Shaping a helical minibinder against ZapA

A surface built from helices and loops asks several things of a binder at once: exposed hydrocarbon needs covering, charged side chains need water or a partner, and free backbone groups need hydrogen bonds if they are buried. Here that surface belonged to the cell division protein ZapA from Sphingomonadales, and the binder was a two-helix protein of 65 residues. All structures and binding outcomes below were predicted by computation, and none was measured.

The target sequence: MSEVTLMIGGRRHTVSCADGEEAHIANLGGMIDEKFAQMGNPAGPDSQNMLFAALLLADELHEARTTVLSAEKSRQKMADERDSLAARVEEMGDSSPAGAGAGWPADSAELAPALERFAELLENCADKLETKAPKD

The starting binder: SRRKRREARRQLLELKDEVLESLAYVKSGEASKKENARIFLYFVEEIPDLLFKVFLVELEEALEN

Each mutant was made from the working design, the best one up to that point, and compared with it. Replacements were always in the binder, and any residue numbered above 65 belongs to ZapA.

Leu12→Ala with Glu45→Asp left predicted binding about the same. On the first helix, Leu12 had rested against ZapA's Cys125 and Ala126, which alanine only grazed. On the second, the shorter aspartate kept the salt bridge to Arg82. New polar contacts elsewhere, including a bridge from binder Glu58 to Lys128, may have offset the lost packing. The starting sequence remained the working design.

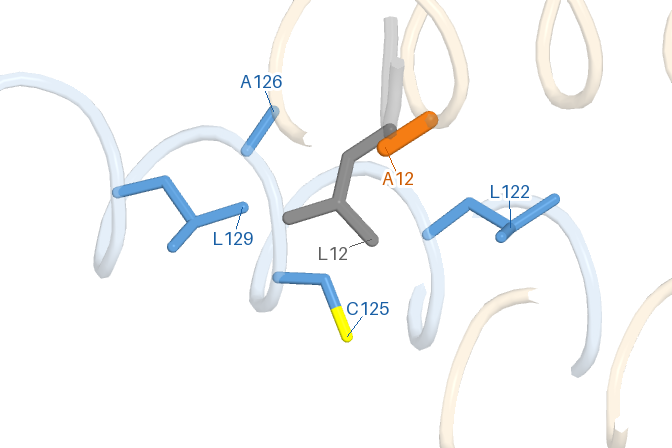
Leu12→Ala beside ZapA's Leu122, Cys125, Ala126 and Leu129, with the old side chain gray, the new one orange and target residues blue. Here and below, any dashes link polar atoms that lie close in one sampled model; the discussion ignores those that don't recur across predictions.

Arg38→Tyr and Glu45→Val together came out level in the prediction and were not kept. Both second-helix positions gave up salt bridges, but tyrosine hydrogen-bonded to the old partner, Glu90, and leaned on Val89, while valine still lay against Arg82. These charge pairs appeared replaceable, at least when other contacts stood in.

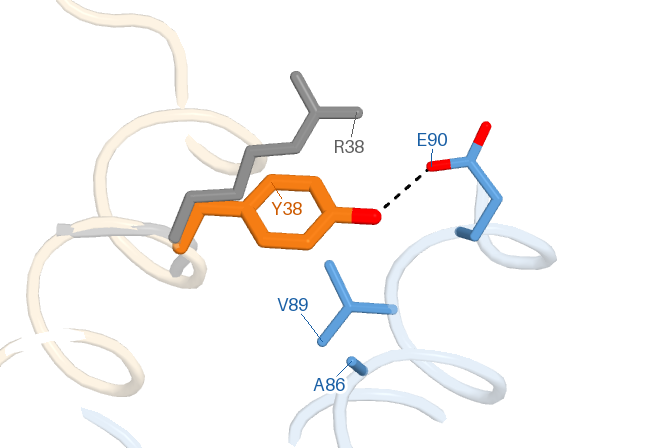
Arg38→Tyr with the target's Ala86, Val89 and Glu90.

The mutant carrying Ala8→Val, Lys33→Asn and Pro48→Val matched the working design in silico. Val8 and Val48 turned glancing contacts with Leu129 and Met78, respectively, into real packing. Asn33, at the start of the second helix, hydrogen-bonded to the backbone of Ser96 in a target loop that lysine had hardly engaged. Against that, binder Lys34 lost its salt bridge to Glu90 and binder Leu51 left Cys125. The set was put aside.

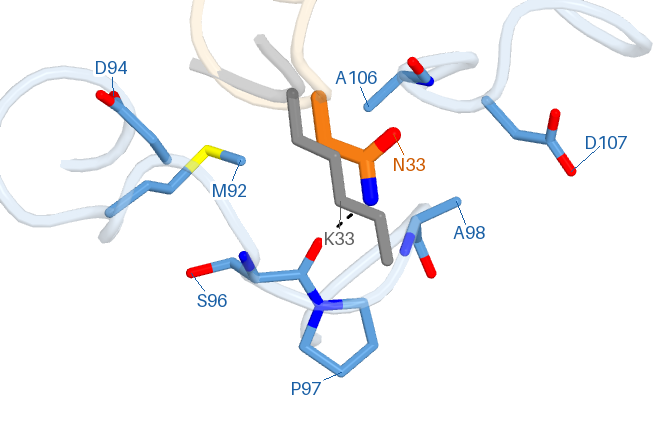
Lys33→Asn among ZapA residues including Met92, Asp94, Ser96 and Pro97.

With Lys16→Arg and Val26→His, computed binding held steady, so neither was adopted. Arginine reproduced what lysine had done midway along the first helix, laying its stem across Ala119 and Leu122 and pairing its charge with Glu123. Histidine stayed against Ser108 and Leu111 but exchanged Leu115 for Ala112, apparently an even trade.

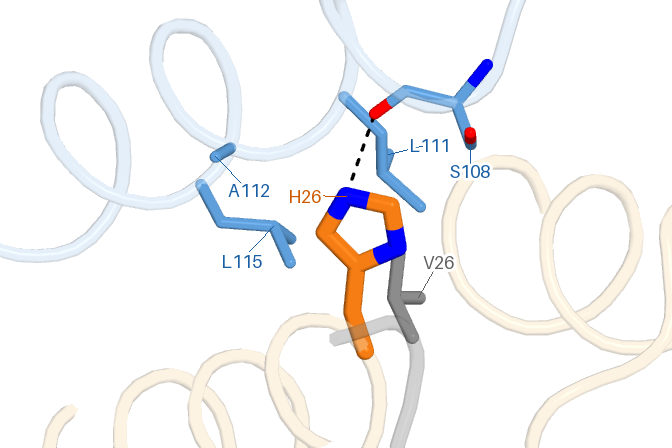
Val26→His next to the target's Ser108, Leu111, Ala112 and Leu115.

Combining Leu12→Ala, Lys33→Asn and Glu45→Asp made no appreciable difference to the prediction. Ala12 again surrendered packing, and Asp45 again held Arg82. This time Asn33 merely brushed the target loops without hydrogen-bonding, so asparagine here did not guarantee a grip on the backbone. The working design stood.

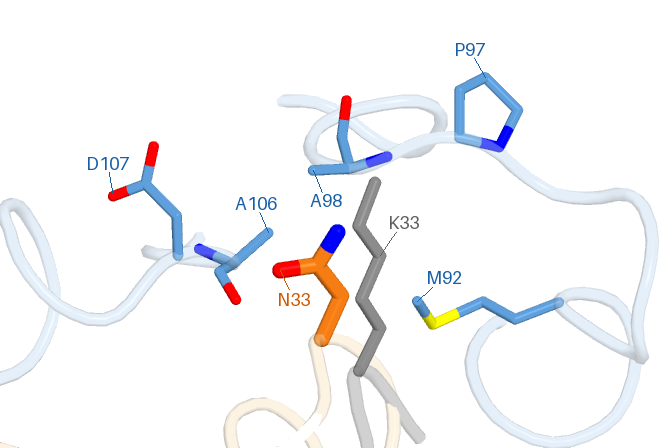
Lys33→Asn with ZapA's Met92, Pro97, Ala98, Ala106 and Asp107.

Lys16→Arg paired with Phe43→Leu performed on a par with the working design in silico and was not retained. Arg16 preserved the bridge to Glu123. On the second helix, Phe43 had spanned Leu115 and Phe118, whereas the smaller leucine reached only Phe118. In this setting the interface absorbed that loss, along with the separation of binder Lys34 from Glu90.

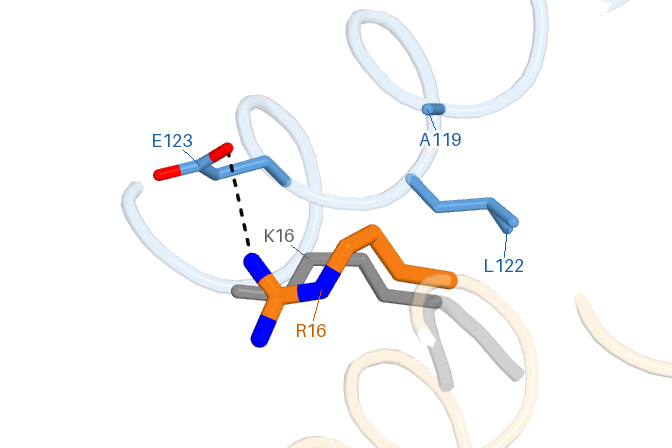
Lys16→Arg alongside the target's Ala119, Leu122 and Glu123.

The replacements Ile47→Pro, Val54→Ile and Asn65→Ser came out behind in the prediction and were dropped. Ile47 had covered both Phe118 and Leu122, and proline kept only Phe118. Ile54 still met Leu129, while the terminal serine just skimmed ZapA's Glu34. Proline was the likeliest cause, though it was not tested alone: it lacks the amide hydrogen a helix needs, and a distortion could explain why binder Phe40 also lost Phe118.

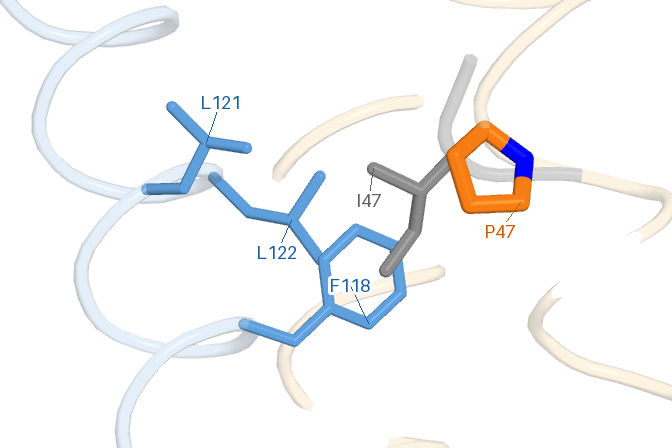
Ile47→Pro near ZapA's Phe118, Leu121 and Leu122.

For Glu18→Lys, Lys34→Arg and Glu45→Asp, computed binding was essentially unchanged, and so the working design stayed. Binder position 18 had no stable target contact with either charge, and Asp45 retained Arg82. Arg34 abandoned lysine's contacts with Val89 and Glu90 and hovered near Met92 and Gly93, another sign that this link to Glu90 was dispensable.

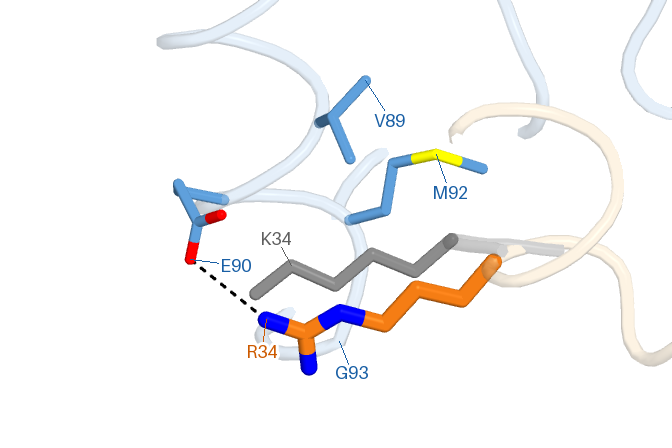
Lys34→Arg with the target's Val89, Glu90, Met92 and Gly93.

A mutant with Leu12→His, Lys16→Ala and Glu45→Leu underperformed in silico and was discarded. His12 placed a polar ring against Leu122 and Cys125. Ala16 kept Leu122 but lost Ala119 and the bridge to Glu123, while Leu45 touched Arg82 without pairing with its charge. Since an uncharged residue at 45 had been tolerated earlier, suspicion fell on the first-helix replacements, although the losses may simply have added up.

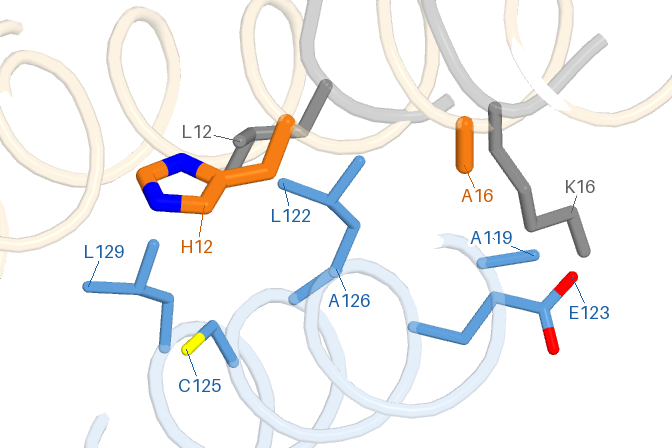
Leu12→His and Lys16→Ala facing ZapA's Ala119, Leu122, Glu123, Cys125, Ala126 and Leu129.

Arg5→Leu, Leu23→Trp and Asn65→His together tied with the working design in the prediction and went no further. Leu5 met Ala133 in place of arginine's hold on Leu129, and His65 scarcely reached the target's Glu34. Tryptophan kept leucine's packing on Ala112, Leu115 and Glu116 and added a hydrogen bond to Glu116. Binder Lys27 lost its salt bridge to that same glutamate, perhaps cancelling any benefit.

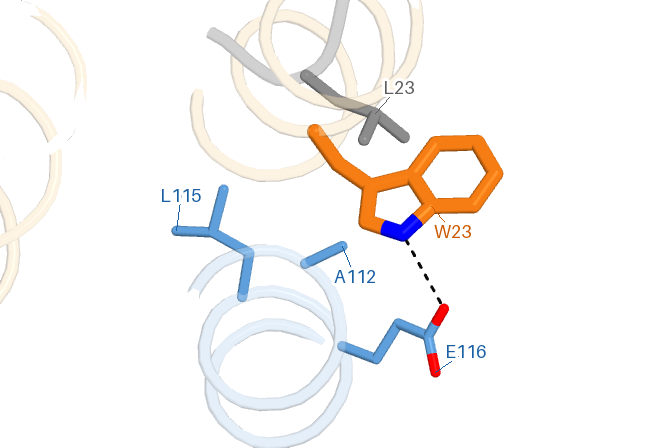
Leu23→Trp beside the target's Ala112, Leu115 and Glu116.

With Leu12→Arg, Leu15→Ile and Lys33→Tyr, computed binding went down sharply, and the mutant was rejected. The binder could not be placed reliably on ZapA, so there were no new contacts to explain the result. The two leucines had covered Leu122, Cys125 and Ala126, and a long charged side chain beside a β-branched one might fit that nonpolar patch poorly. A contribution from the bulky tyrosine could not be excluded.

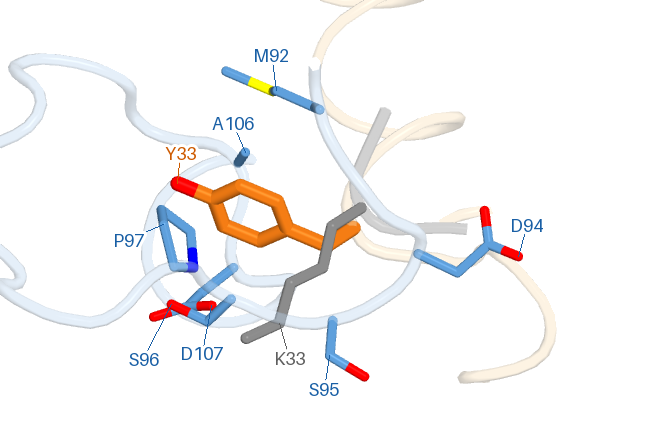
Lys33→Tyr with ZapA residues including Met92, Asp94, Ser95 and Ser96.

Arg5→Ser plus Arg9→Asn neither gained nor lost ground in silico. The arginines, early in the first helix, had both lain on Leu129, with Arg9 also bridging to Glu130. Serine made only faint contact, and asparagine hydrogen-bonded to the backbone of Ala126. This end of the interface seemed forgiving, but the working design kept its arginines.

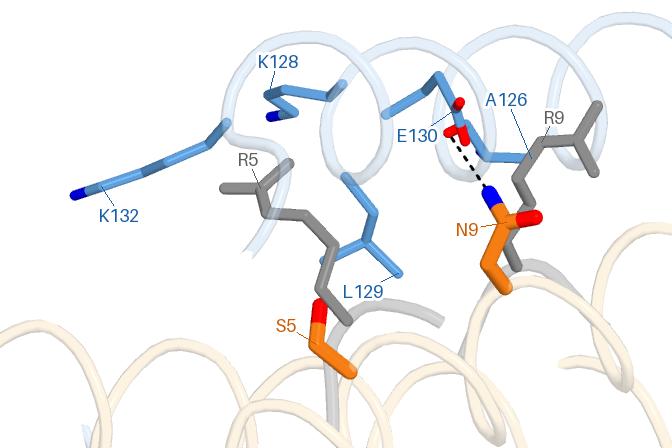
Arg9→Asn and Arg5→Ser near the target's Ala126, Lys128, Leu129, Glu130 and Lys132.

Lys33→Asn with Pro48→Val came out ahead in the prediction and became the working design. Where lysine had made only passing contacts, Asn33 hydrogen-bonded to the backbone of Ser95 and Ser96 and paired its own main chain with that of Asp94. A short, neutral amide is well suited to such exposed peptide groups. Val48 settled on Met78, and removing proline probably made the second helix more regular, consistent with binder Val44 now reaching Phe118.

The same pair had brought no predicted gain alongside Ala8→Val, suggesting that Val8 offset the benefit despite its extra packing. Asn33 had also appeared without Val48 in a neutral mutant, so the credit belonged to the pair, with the individual shares unresolved.

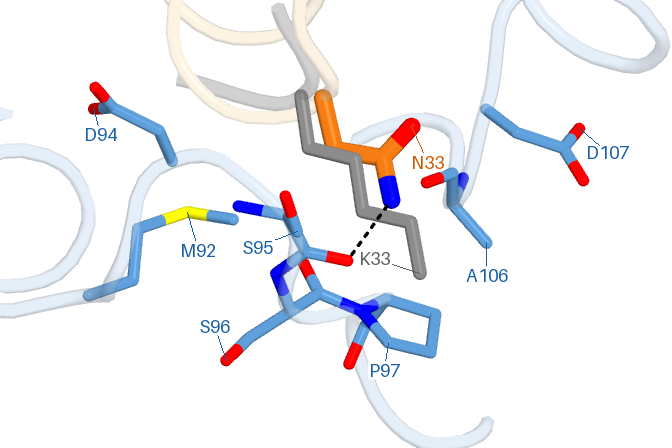
Lys33→Asn beside ZapA's Asp94, Ser95, Ser96 and surrounding residues.

On that background, Leu51→Gln, Phe55→Val and Leu59→Val outperformed the working design in silico, and all three were carried forward. They lay toward the end of the second helix. Gln51 largely withdrew from Leu121, and Val55 kept Ala71 while releasing Thr67. Val59, however, nestled against the target's Ala64, Thr67 and Val68, a patch that leucine had only skirted. Binder Leu41 also gained Arg82, and binder Val48 gained Arg75. Less bulk plausibly let the helix seat better along ZapA, though no single replacement was isolated.

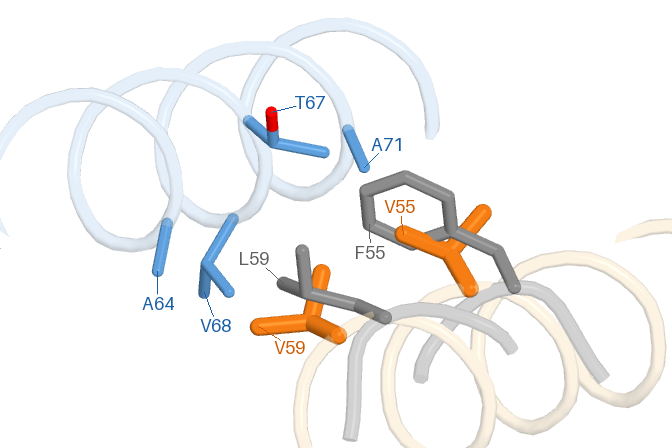
Leu59→Val and Phe55→Val opposite the target's Ala64, Thr67, Val68 and Ala71.

Lys34→Leu, Phe40→Met and Val55→Asn put the next mutant far behind in the prediction, and none was kept. By now Lys34 was hydrogen-bonding to the backbone of Glu90, Met92 and Asp94, and leucine made none of those bonds. Met40 retained Leu111, Ala114 and Phe118 and picked up Leu85, but lost the ring's contacts with Trp104 and Pro105. Asn55 set a polar amide against the methyl group of Ala71. Any of these could have contributed.

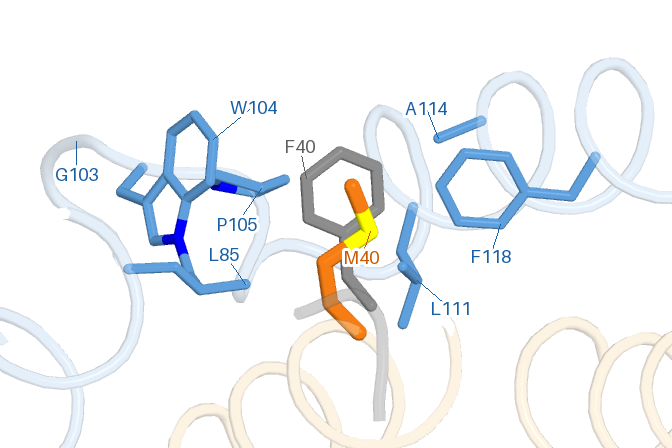
Phe40→Met among ZapA residues including Leu85, Trp104, Pro105, Leu111 and Phe118.

After Val44→Phe and Glu58→Ile, computed binding went down, and the working design was left as it was. Val44 had rested on Phe118, whereas the larger ring lay against Met78 and Arg82 instead. Ile58 improved contact with Leu129, yet binder Ser32 and Lys34 lost their packing on Asp94, and binder Phe40 left Ala114. The added bulk may have shifted the helix at the expense of the loop contacts.

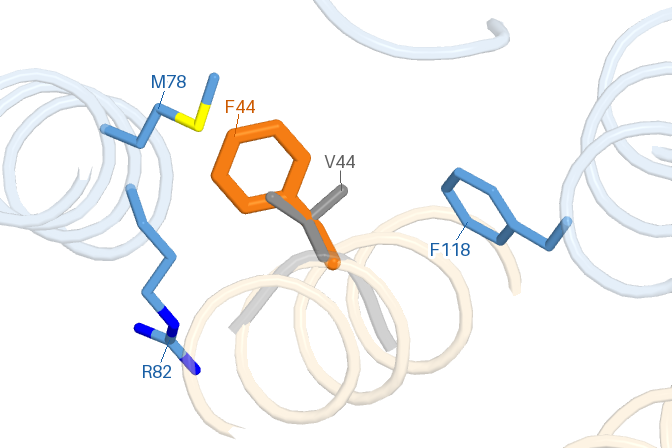
Val44→Phe with the target's Met78, Arg82 and Phe118.

Phe43→Leu together with Asn65→Tyr underperformed in silico and was not taken up. Leu43 lost Phe118 and was left just within reach of Leu115, while binder Val19 and Val26 lost Phe118 and Leu111, respectively. Tyr65 gained packing on ZapA's Met31 and Glu34. Because Leu43 had been tolerated earlier, when it still touched Phe118, either its cost depended on the surrounding sequence or the tyrosine disturbed the fit.

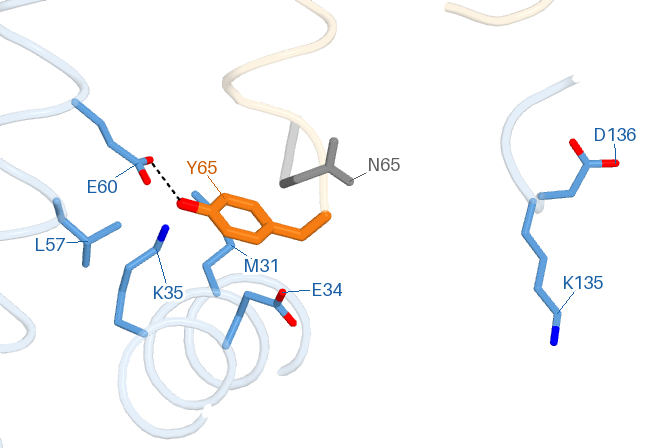
Asn65→Tyr near ZapA residues including Met31, Glu34, Lys35 and Glu60.

The best design overall carried Lys33→Asn, Pro48→Val, Leu51→Gln, Phe55→Val and Leu59→Val. It came out far ahead of the starting binder in the prediction, with a confidently modelled interface.

Its sequence: SRRKRREARRQLLELKDEVLESLAYVKSGEASNKENARIFLYFVEEIVDLQFKVVLVEVEEALEN

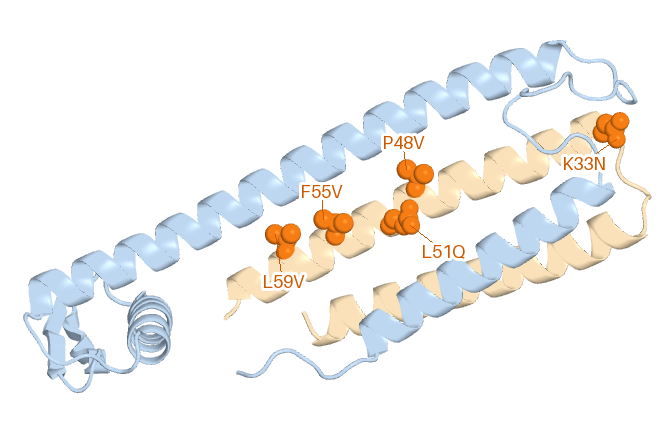
The whole final complex, with ZapA pale blue, the binder pale orange and the side chains that differ from the start as orange spheres.

The predictions favored a binder that covered ZapA's hydrophobic stripe, running through Leu111, Leu115, Phe118 and Leu122 to Cys125. Aliphatic side chains at binder positions 12, 15, 19, 23, 44 and 47 did this together with phenylalanines at 40 and 43, Phe40 also reaching Trp104 and Pro105. At the start of the second helix, the favored arrangement had Asn33 and Lys34 hydrogen-bonding to the target backbone around Asp94. Farther along, it had compact valines at 48, 55 and 59 against the target helix from Ala64 to Met78, with glutamine accepted at 51.

Flanking salt bridges from binder positions 9, 38 and 45 could be traded with little predicted change, and position 16 accepted either long, positive side chain. The features to avoid, each inferred from mutants with several replacements, were proline within the second helix, arginine or histidine at 12, alanine at 16, leucine at 34, a large ring at 44, a polar residue at 55 and loss of the aromatic rings at 40 or, in some settings, 43. Extra contacts at the edges did not by themselves improve the predictions, which favored a second helix that fitted along its length while holding the target loop.